The surface this nanobody covers on HI_1627, a RutC family protein from Haemophilus influenzae, spans one face of a helix, part of a strand and several loops, mixing leucines with charged side chains. Every structure and effect described here is a prediction, with no binding measurements behind it.

Target sequence: MTIQRILPSARLSEVSIHNNLAYFAGQVPELTIEQNAYEQTKEVLGLIDKLLAKIGSNKSNILTAQIFLADMKDYAQLNQAWDEWVDHVSPPSRATVEAKLADPHWKVEIVIIATC

Starting nanobody, the first parent sequence: EVQLLESGGGEVQPGGSLRLSCAASGFTIDDYYMSWYRQAPGKQREWVSTIIFIGGTEYAESVKGRFTISRDNAKNTLYLQMSSLRAEDTAVYYCAKRERGRGIGSFSEKNVDYWGQGTLVTVKP

The two are predicted to dock like this:
């Protein structure tokens, strides 16, 4: 019934929870902004892991991942980081598309929905 | 209520070391971005170092290789280990709890939620 807000700020909540579904804000790199898509993806997946843990969930409970790449040439680097990280027994549904991201340094942004 | 209490400042000779501490209450430091800033007399406050949500660290160029930011989640305490101190490191050092600042300039002061009261570091000639 009530929407739970995790780490809210003036503009957004990092996670919104309703009916045991957790909707994540798009996760983007902050420390690796000058590095390649592999490193940026590793940071983003780490941010996702931390947020999942905060809500008592984990990567095996991810339902779907929408991935935005600034440049589709980075698809192999994205997948390298993803394949090292993903739960191969319980992988999420996934879509990857090219999009101009809000900061020109970002090579990747990932939005997930998970159960909790 | 959020509180940040810095300690460990003092006088030190050039080349010396100090460790600053910031005891946090009212929130769990492991869940947030935590930073150190400093303000030298007559100067604008400047960013020194940040430890982000997942434990990664970043440093201002002027302190890279000499300062180390860390946290102890069991004590809910942020640290700044300072080594090879120089006269230009003399400043009031501030602990800060900050929000994520998605975008260019993400470590600027504009994303700071709460400031500590500061601890003075003096590097004597």
């Amino acid at each position: 019934m009530t929407i739970q807000r995790i780490l809210p700020s003036a503009r957004l909540s990092e996670v919104s929870i309703h009916n045991n579904l957790a909707y994540f804000a798009g996760q983007v790199p902050e420390l690796t902004i000058e590095q390649n898509a592999y490193e940026q993806t590793k940071e983003v997946l780490g941010l996702i892991d931390k947020l999942l843990a905060k809500i008592g969930s984990n990567k095996s409970n991810i339902l779907t991942a929408q991935i935005f790449l600034a440049d589709m040439k980075d698809y192999a680097q994205l997948n390298q980081a993803w394949d090292e990280w993903v739960d191969h027994v319980s992988p999420p549904s996934r879509a990857t598309v090219e999009a101009k991201l809000a900061d020109p340094h970002w090579k990747v942004e990932i939005v997930i929905i998970a159960t909790c | 209520e959020v509180q940040l209490l810095e300690s460990g400042g003092g006088e030190v000779q050039p080349g010396g070391s100090l460790r600053l501490s910031c005891a946090a209450s009212g929130f769990t430091i492991d869940d947030y971005y935590m930073s150190w800033y400093r303000q030298a007399p007559g100067k604008q406050r400047e960013w020194v170092s940040t430890i982000i949500f997942i434990g990664g660290t970043e440093y201002a160029e002027s302190v890279k290789g000499r300062f180390t930011i860390s946290r102890d989640n069991a004590k809910n305490t942020l640290y700044l280990q300072m080594s090879s101190l120089r006269a230009e490191d003399t400043a009031v050092y501030y602990c800060a709890k900050r929000e994520r600042g998605r975008g260019i300039g993400s470590f600027s002061e504009k994303n700071v939620d709460y400031w500590g009261q500061g601890t003075l570091v003096t590097v004597k000639p």

Numbering runs sequentially along each chain and follows no antibody scheme.

## Position 54

What does lysine in place of Ile54 do in CDR2? It is predicted to impair binding. Isoleucine rests against Gly46, Leu47 and Lys50 of the target helix. Lysine adds a hydrogen bond to the Gly46 backbone but loses Leu47, and its charge probably sits poorly beside Lys50.

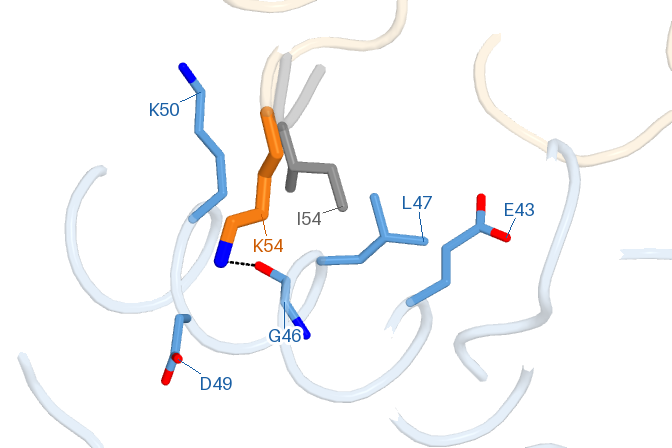
Lysine in place of Ile54 near target Gly46, Leu47 and Lys50, with the old side chain gray, the new one orange and target residues blue. Only one of the repeated predictions is pictured each time, with dashes for its possible hydrogen bonds; the text counts only contacts that most of the models share.

## Positions 52 and 56

How does CDR2 respond to arginine in place of Ile52 and methionine in place of Gly56? The modelled interface deteriorates sharply, and the binder cannot be placed reliably. Ile52 lies against target Leu31, which Gly56 only grazes. Crowding is plausible, but neither mutation can be blamed alone.

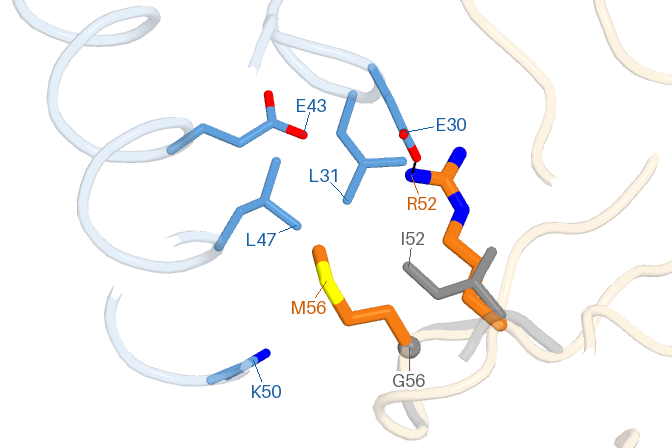
Arginine in place of Ile52 and methionine in place of Gly56 near target Leu31 and Glu43, with the old binder overlaid on the new pose.

## Position 58

What follows from lysine in place of Glu58 in CDR2? This mutation is predicted to stabilize the complex and enters the parent sequence. Both side chains touch target Leu31, so the contacts do not explain the gain. A positive charge may better suit nearby target Glu30.

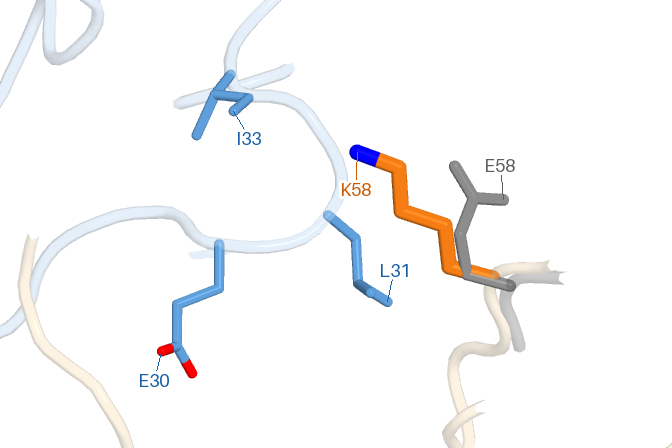
Lysine in place of Glu58 near target Glu30, Leu31 and Ile33.

## Positions 54 and 56

What about asparagine in place of Ile54 with tyrosine in place of Gly56? The pair is predicted to be strongly deleterious, leaving the pose uncertain. A polar residue may forfeit isoleucine's packing on the target helix, or a ring may crowd target Leu31.

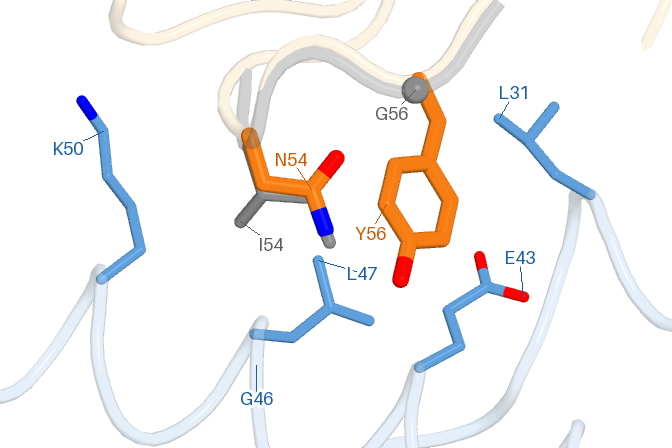
Asparagine in place of Ile54 and tyrosine in place of Gly56 near target Leu31, Gly46 and Leu47.

## Positions 99, 106 and 107

How does CDR3 fare with serine in place of Glu99, arginine in place of Ser106 and methionine in place of Phe107? The set is predicted to be neutral and is not kept. Position 99 loosens against target Ser9, position 107 leaves target Leu31, and position 106 stays peripheral. A new hydrogen bond from binder Lys58 to the target Glu30 backbone may partly compensate.

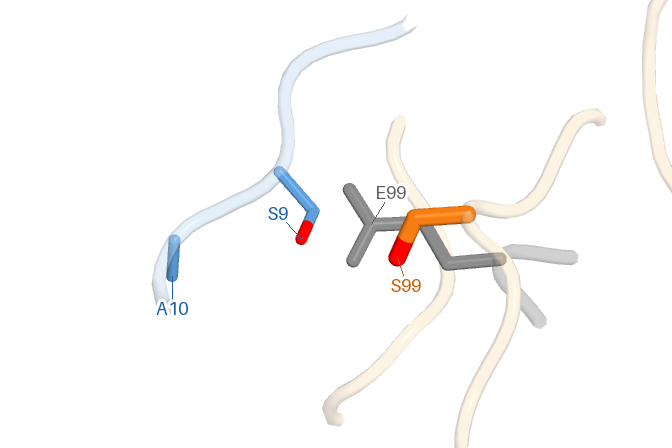
Serine in place of Glu99 near target Ser9 and Ala10.

## Position 58 again

Does methionine in place of Lys58 make a difference? The modelled interface deteriorates slightly, so lysine stays. Methionine still meets target Leu31, as glutamate and lysine do, which suggests that charge is what distinguishes the three.

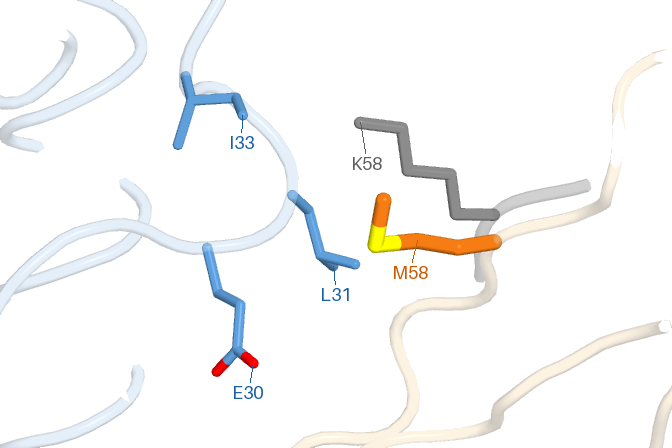
Methionine in place of Lys58 near target Glu30, Leu31 and Ile33.

## Position 104

What does tyrosine in place of Ile104 bring to CDR3? It is predicted to destabilize the complex. The backbone hydrogen bond to target Asp103 disappears, and the ring only brushes that residue and target Arg11. Binder Arg102 also loses target Trp106, suggesting that the loop shifts.

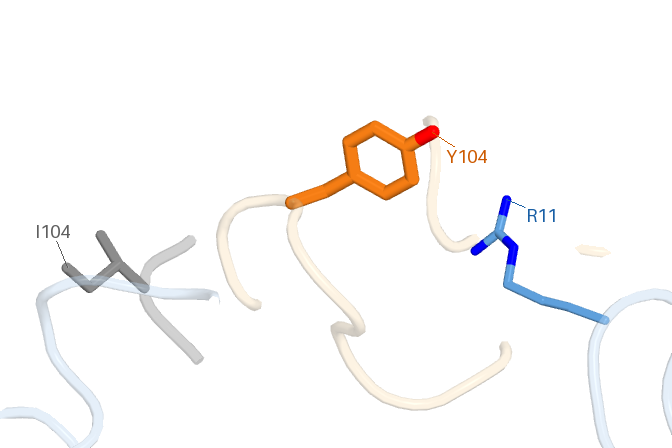
Tyrosine in place of Ile104 near target Arg11, with the old binder overlaid on the new pose.

## Positions 54, 100 and 103

What happens with phenylalanine in place of Ile54, leucine in place of Arg100 and valine in place of Gly103? Together they are predicted to impair binding severely, and no trustworthy pose emerges. In the parent sequence, Arg100 forms a salt bridge with target Glu14 and hydrogen bonds with target Gln27 and the Val28 backbone. Leucine's side chain can do neither, though added bulk at the target helix or near target Trp106 could also matter.

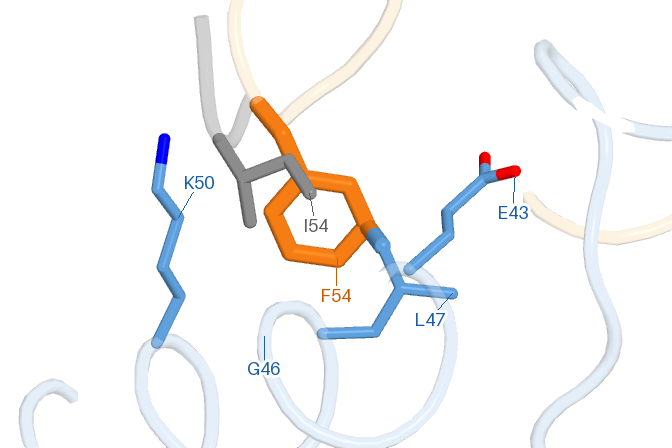
Phenylalanine in place of Ile54 near target Gly46, Leu47 and Lys50.

## Positions 32 and 101

What comes of valine in place of Tyr32 in CDR1 and histidine in place of Gly101 in CDR3? Predicted binding is essentially unchanged, and the parent sequence stands. Valine gives up tyrosine's contact with target Leu7, while histidine preserves the backbone hydrogen bond to target Glu30. New packing by binder Arg100 on target Glu30 and Leu47 may offset the loss.

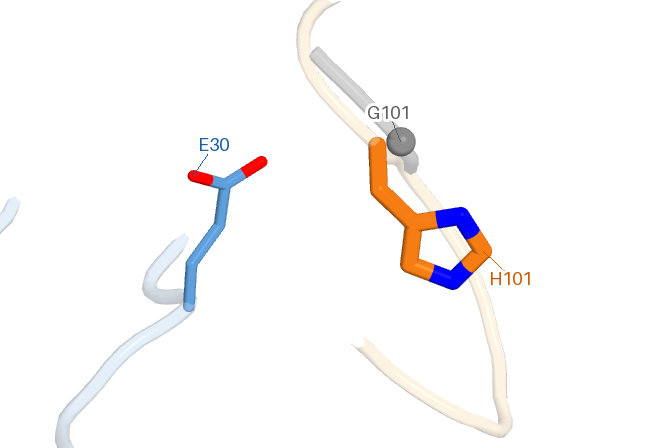
Histidine in place of Gly101 near target Glu30.

## Position 106

Does lysine in place of Ser106 alter the picture? The mutation is predicted to be neutral and is left behind. Serine only skims target Glu30 and lysine finds no lasting partner, consistent with a position at the interface's edge.

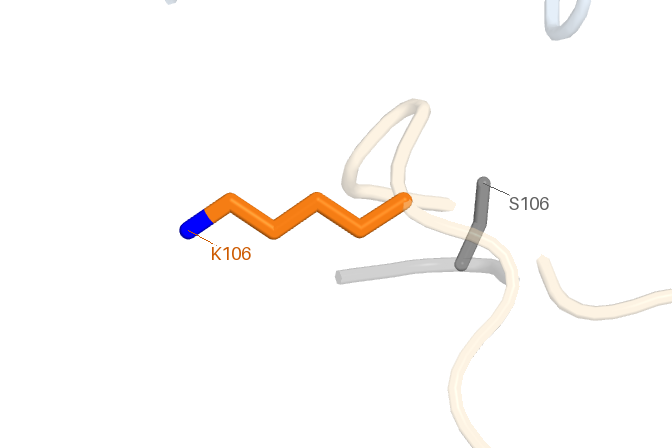
Lysine in place of Ser106, with the old binder overlaid on the new pose and no target residue close enough to draw.

## Positions 33 and 52

What is the effect of asparagine in place of Tyr33 in CDR1 and threonine in place of Ile52 in CDR2? The modelled interface improves, and both join the parent sequence. Asparagine retains a hydrogen bond to target Glu30, and threonine still rests on target Leu31. Binder Phe53 and Arg100 gain contact with target Leu7, although Arg100 loses hydrogen bonds. Smaller side chains may let the binder settle differently, but their contributions cannot be separated.

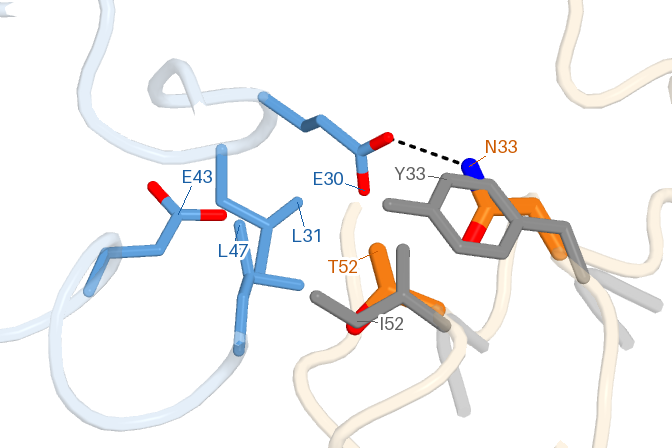
Asparagine in place of Tyr33 and threonine in place of Ile52 near target Glu30 and Leu31.

## Position 101

How does CDR3 take tyrosine in place of Gly101? The change is predicted to be deleterious. Where glycine makes little contact, tyrosine lies against target Glu30, Ile33 and Trp106 and hydrogen bonds to target Asp103. However, binder Arg102 loses its bond to the target Gly26 backbone, and binder Arg100 leaves target Leu7. Disturbing these neighbours may cost more than the ring gains.

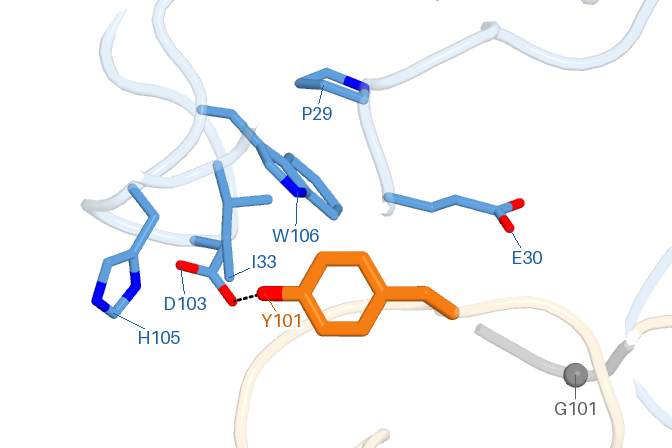
Tyrosine in place of Gly101 near target Glu30, Ile33, Asp103 and Trp106, with the old binder overlaid on the new pose.

## Positions 56, 98 and 107

What results from leucine in place of Gly56, methionine in place of Arg98 and glutamate in place of Phe107? The combination is predicted to destabilize the complex. Leucine reaches target Leu31 and Glu43, while glutamate drops phenylalanine's contact with Leu31. Position 98 has no stable target partner in either form, so any effect there is probably indirect. The contacts single out no cause.

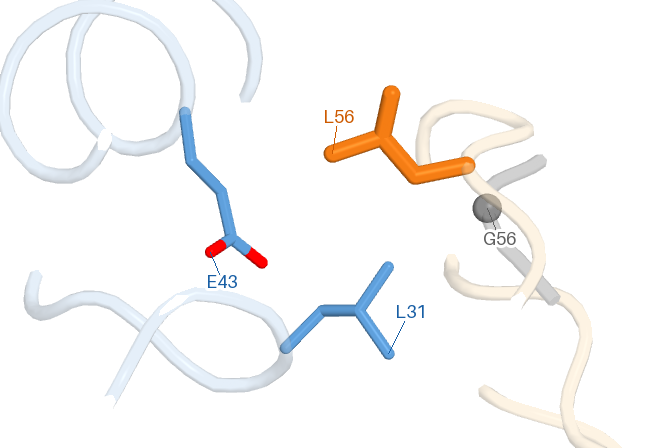
Leucine in place of Gly56 near target Leu31 and Glu43.

## Positions 53 and 101

How does a design with methionine in place of Phe53 and alanine in place of Gly101 compare? Its modelled interface deteriorates. Phenylalanine spans target Leu7, Leu47, Lys50 and Leu51, of which methionine keeps Leu47 and Lys50. Alanine engages target Glu30, but binder Arg102 again loses its bond to target Gly26. Either loss could contribute.

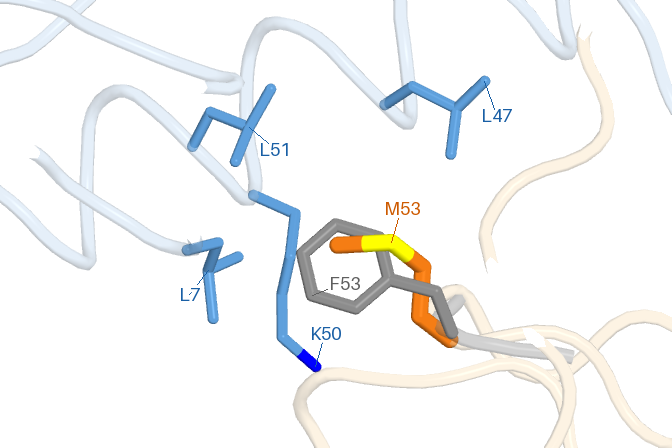
Methionine in place of Phe53 near target Leu7, Leu47, Lys50 and Leu51.

## Positions 30, 53 and 104

What of glutamine in place of Asp30, glutamate in place of Phe53 and valine in place of Ile104? These are predicted to impair binding greatly, with no dependable pose. Glutamine cannot keep aspartate's salt bridge to target Lys50, glutamate brings charge to a leucine-rich patch, and valine shortens a side chain touching target Asp103. The charge changes seem the likelier causes, though neither is isolated.

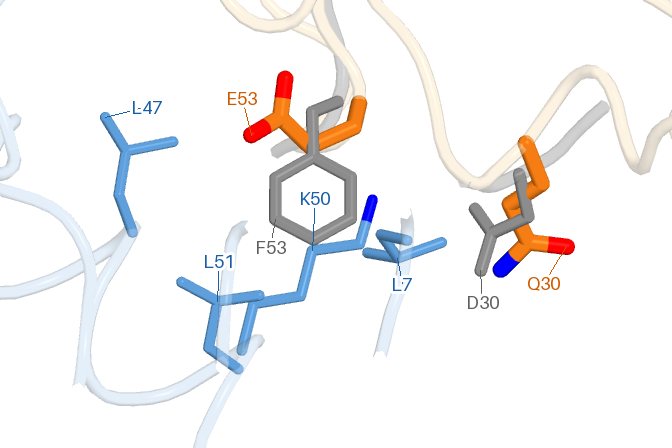
Glutamate in place of Phe53 and glutamine in place of Asp30 near target Leu7, Leu47, Lys50 and Leu51.

## Positions 53, 56 and 105

What happens with methionine in place of Phe53, leucine in place of Gly56 and proline in place of Gly105? The set is predicted to be beneficial and is kept. Methionine covers less than phenylalanine but retains target Leu47 and the backbone hydrogen bond to target Lys50. Leucine adds packing on target Leu31 and Glu43. Proline loses glycine's backbone bond to target Asp103, while binder Arg100 gains a hydrogen bond to target Gln27 and a salt bridge with target Glu30. Proline may stiffen CDR3 usefully, but no design tests it alone, and the other two mutations also occur in designs that fare worse.

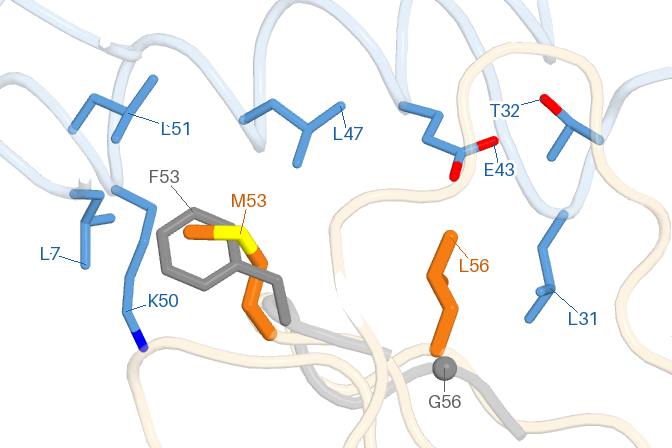
Methionine in place of Phe53 and leucine in place of Gly56 near target Leu31, Glu43, Leu47 and Lys50.

## What the predictions favor

This last design is the best overall, with a confidently modelled interface and predicted binding far better than at the start. It carries the new residues Asn33, Thr52, Met53, Leu56, Lys58 and Pro105.

Final sequence: EVQLLESGGGEVQPGGSLRLSCAASGFTIDDYNMSWYRQAPGKQREWVSTITMIGLTKYAESVKGRFTISRDNAKNTLYLQMSSLRAEDTAVYYCAKRERGRGIPSFSEKNVDYWGQGTLVTVKP

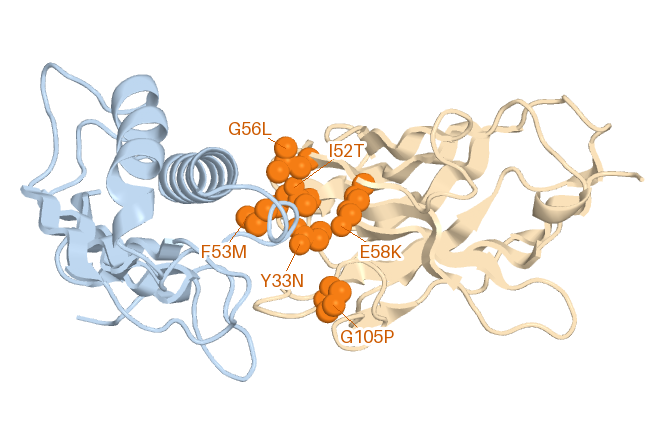
The final complex, with the target pale blue, the binder pale orange and side chains that differ from the start as orange spheres.

Against the target helix, the predictions favor hydrophobic binder residues at 53 and 54 on target Leu47, with binder Asp30 and Asp31 pairing with target Lys50 and Lys54. Around target Glu30 and Leu31, they favor the compact binder pair Asn33 and Thr52 and a positive charge at 58. Leucine at 56 is favored in combination with Met53 and Pro105. In CDR3, Arg100 and Arg102 appear to anchor the binder on target Glu14, while position 106 tolerates change.

The predictions argue against lysine at binder position 54 and tyrosine at 101 or 104. Less directly, through combined mutations, they warn against charge at 52 or 53 and against removing Asp30 or Arg100. New contacts are best judged by what their neighbours lose in making room for them.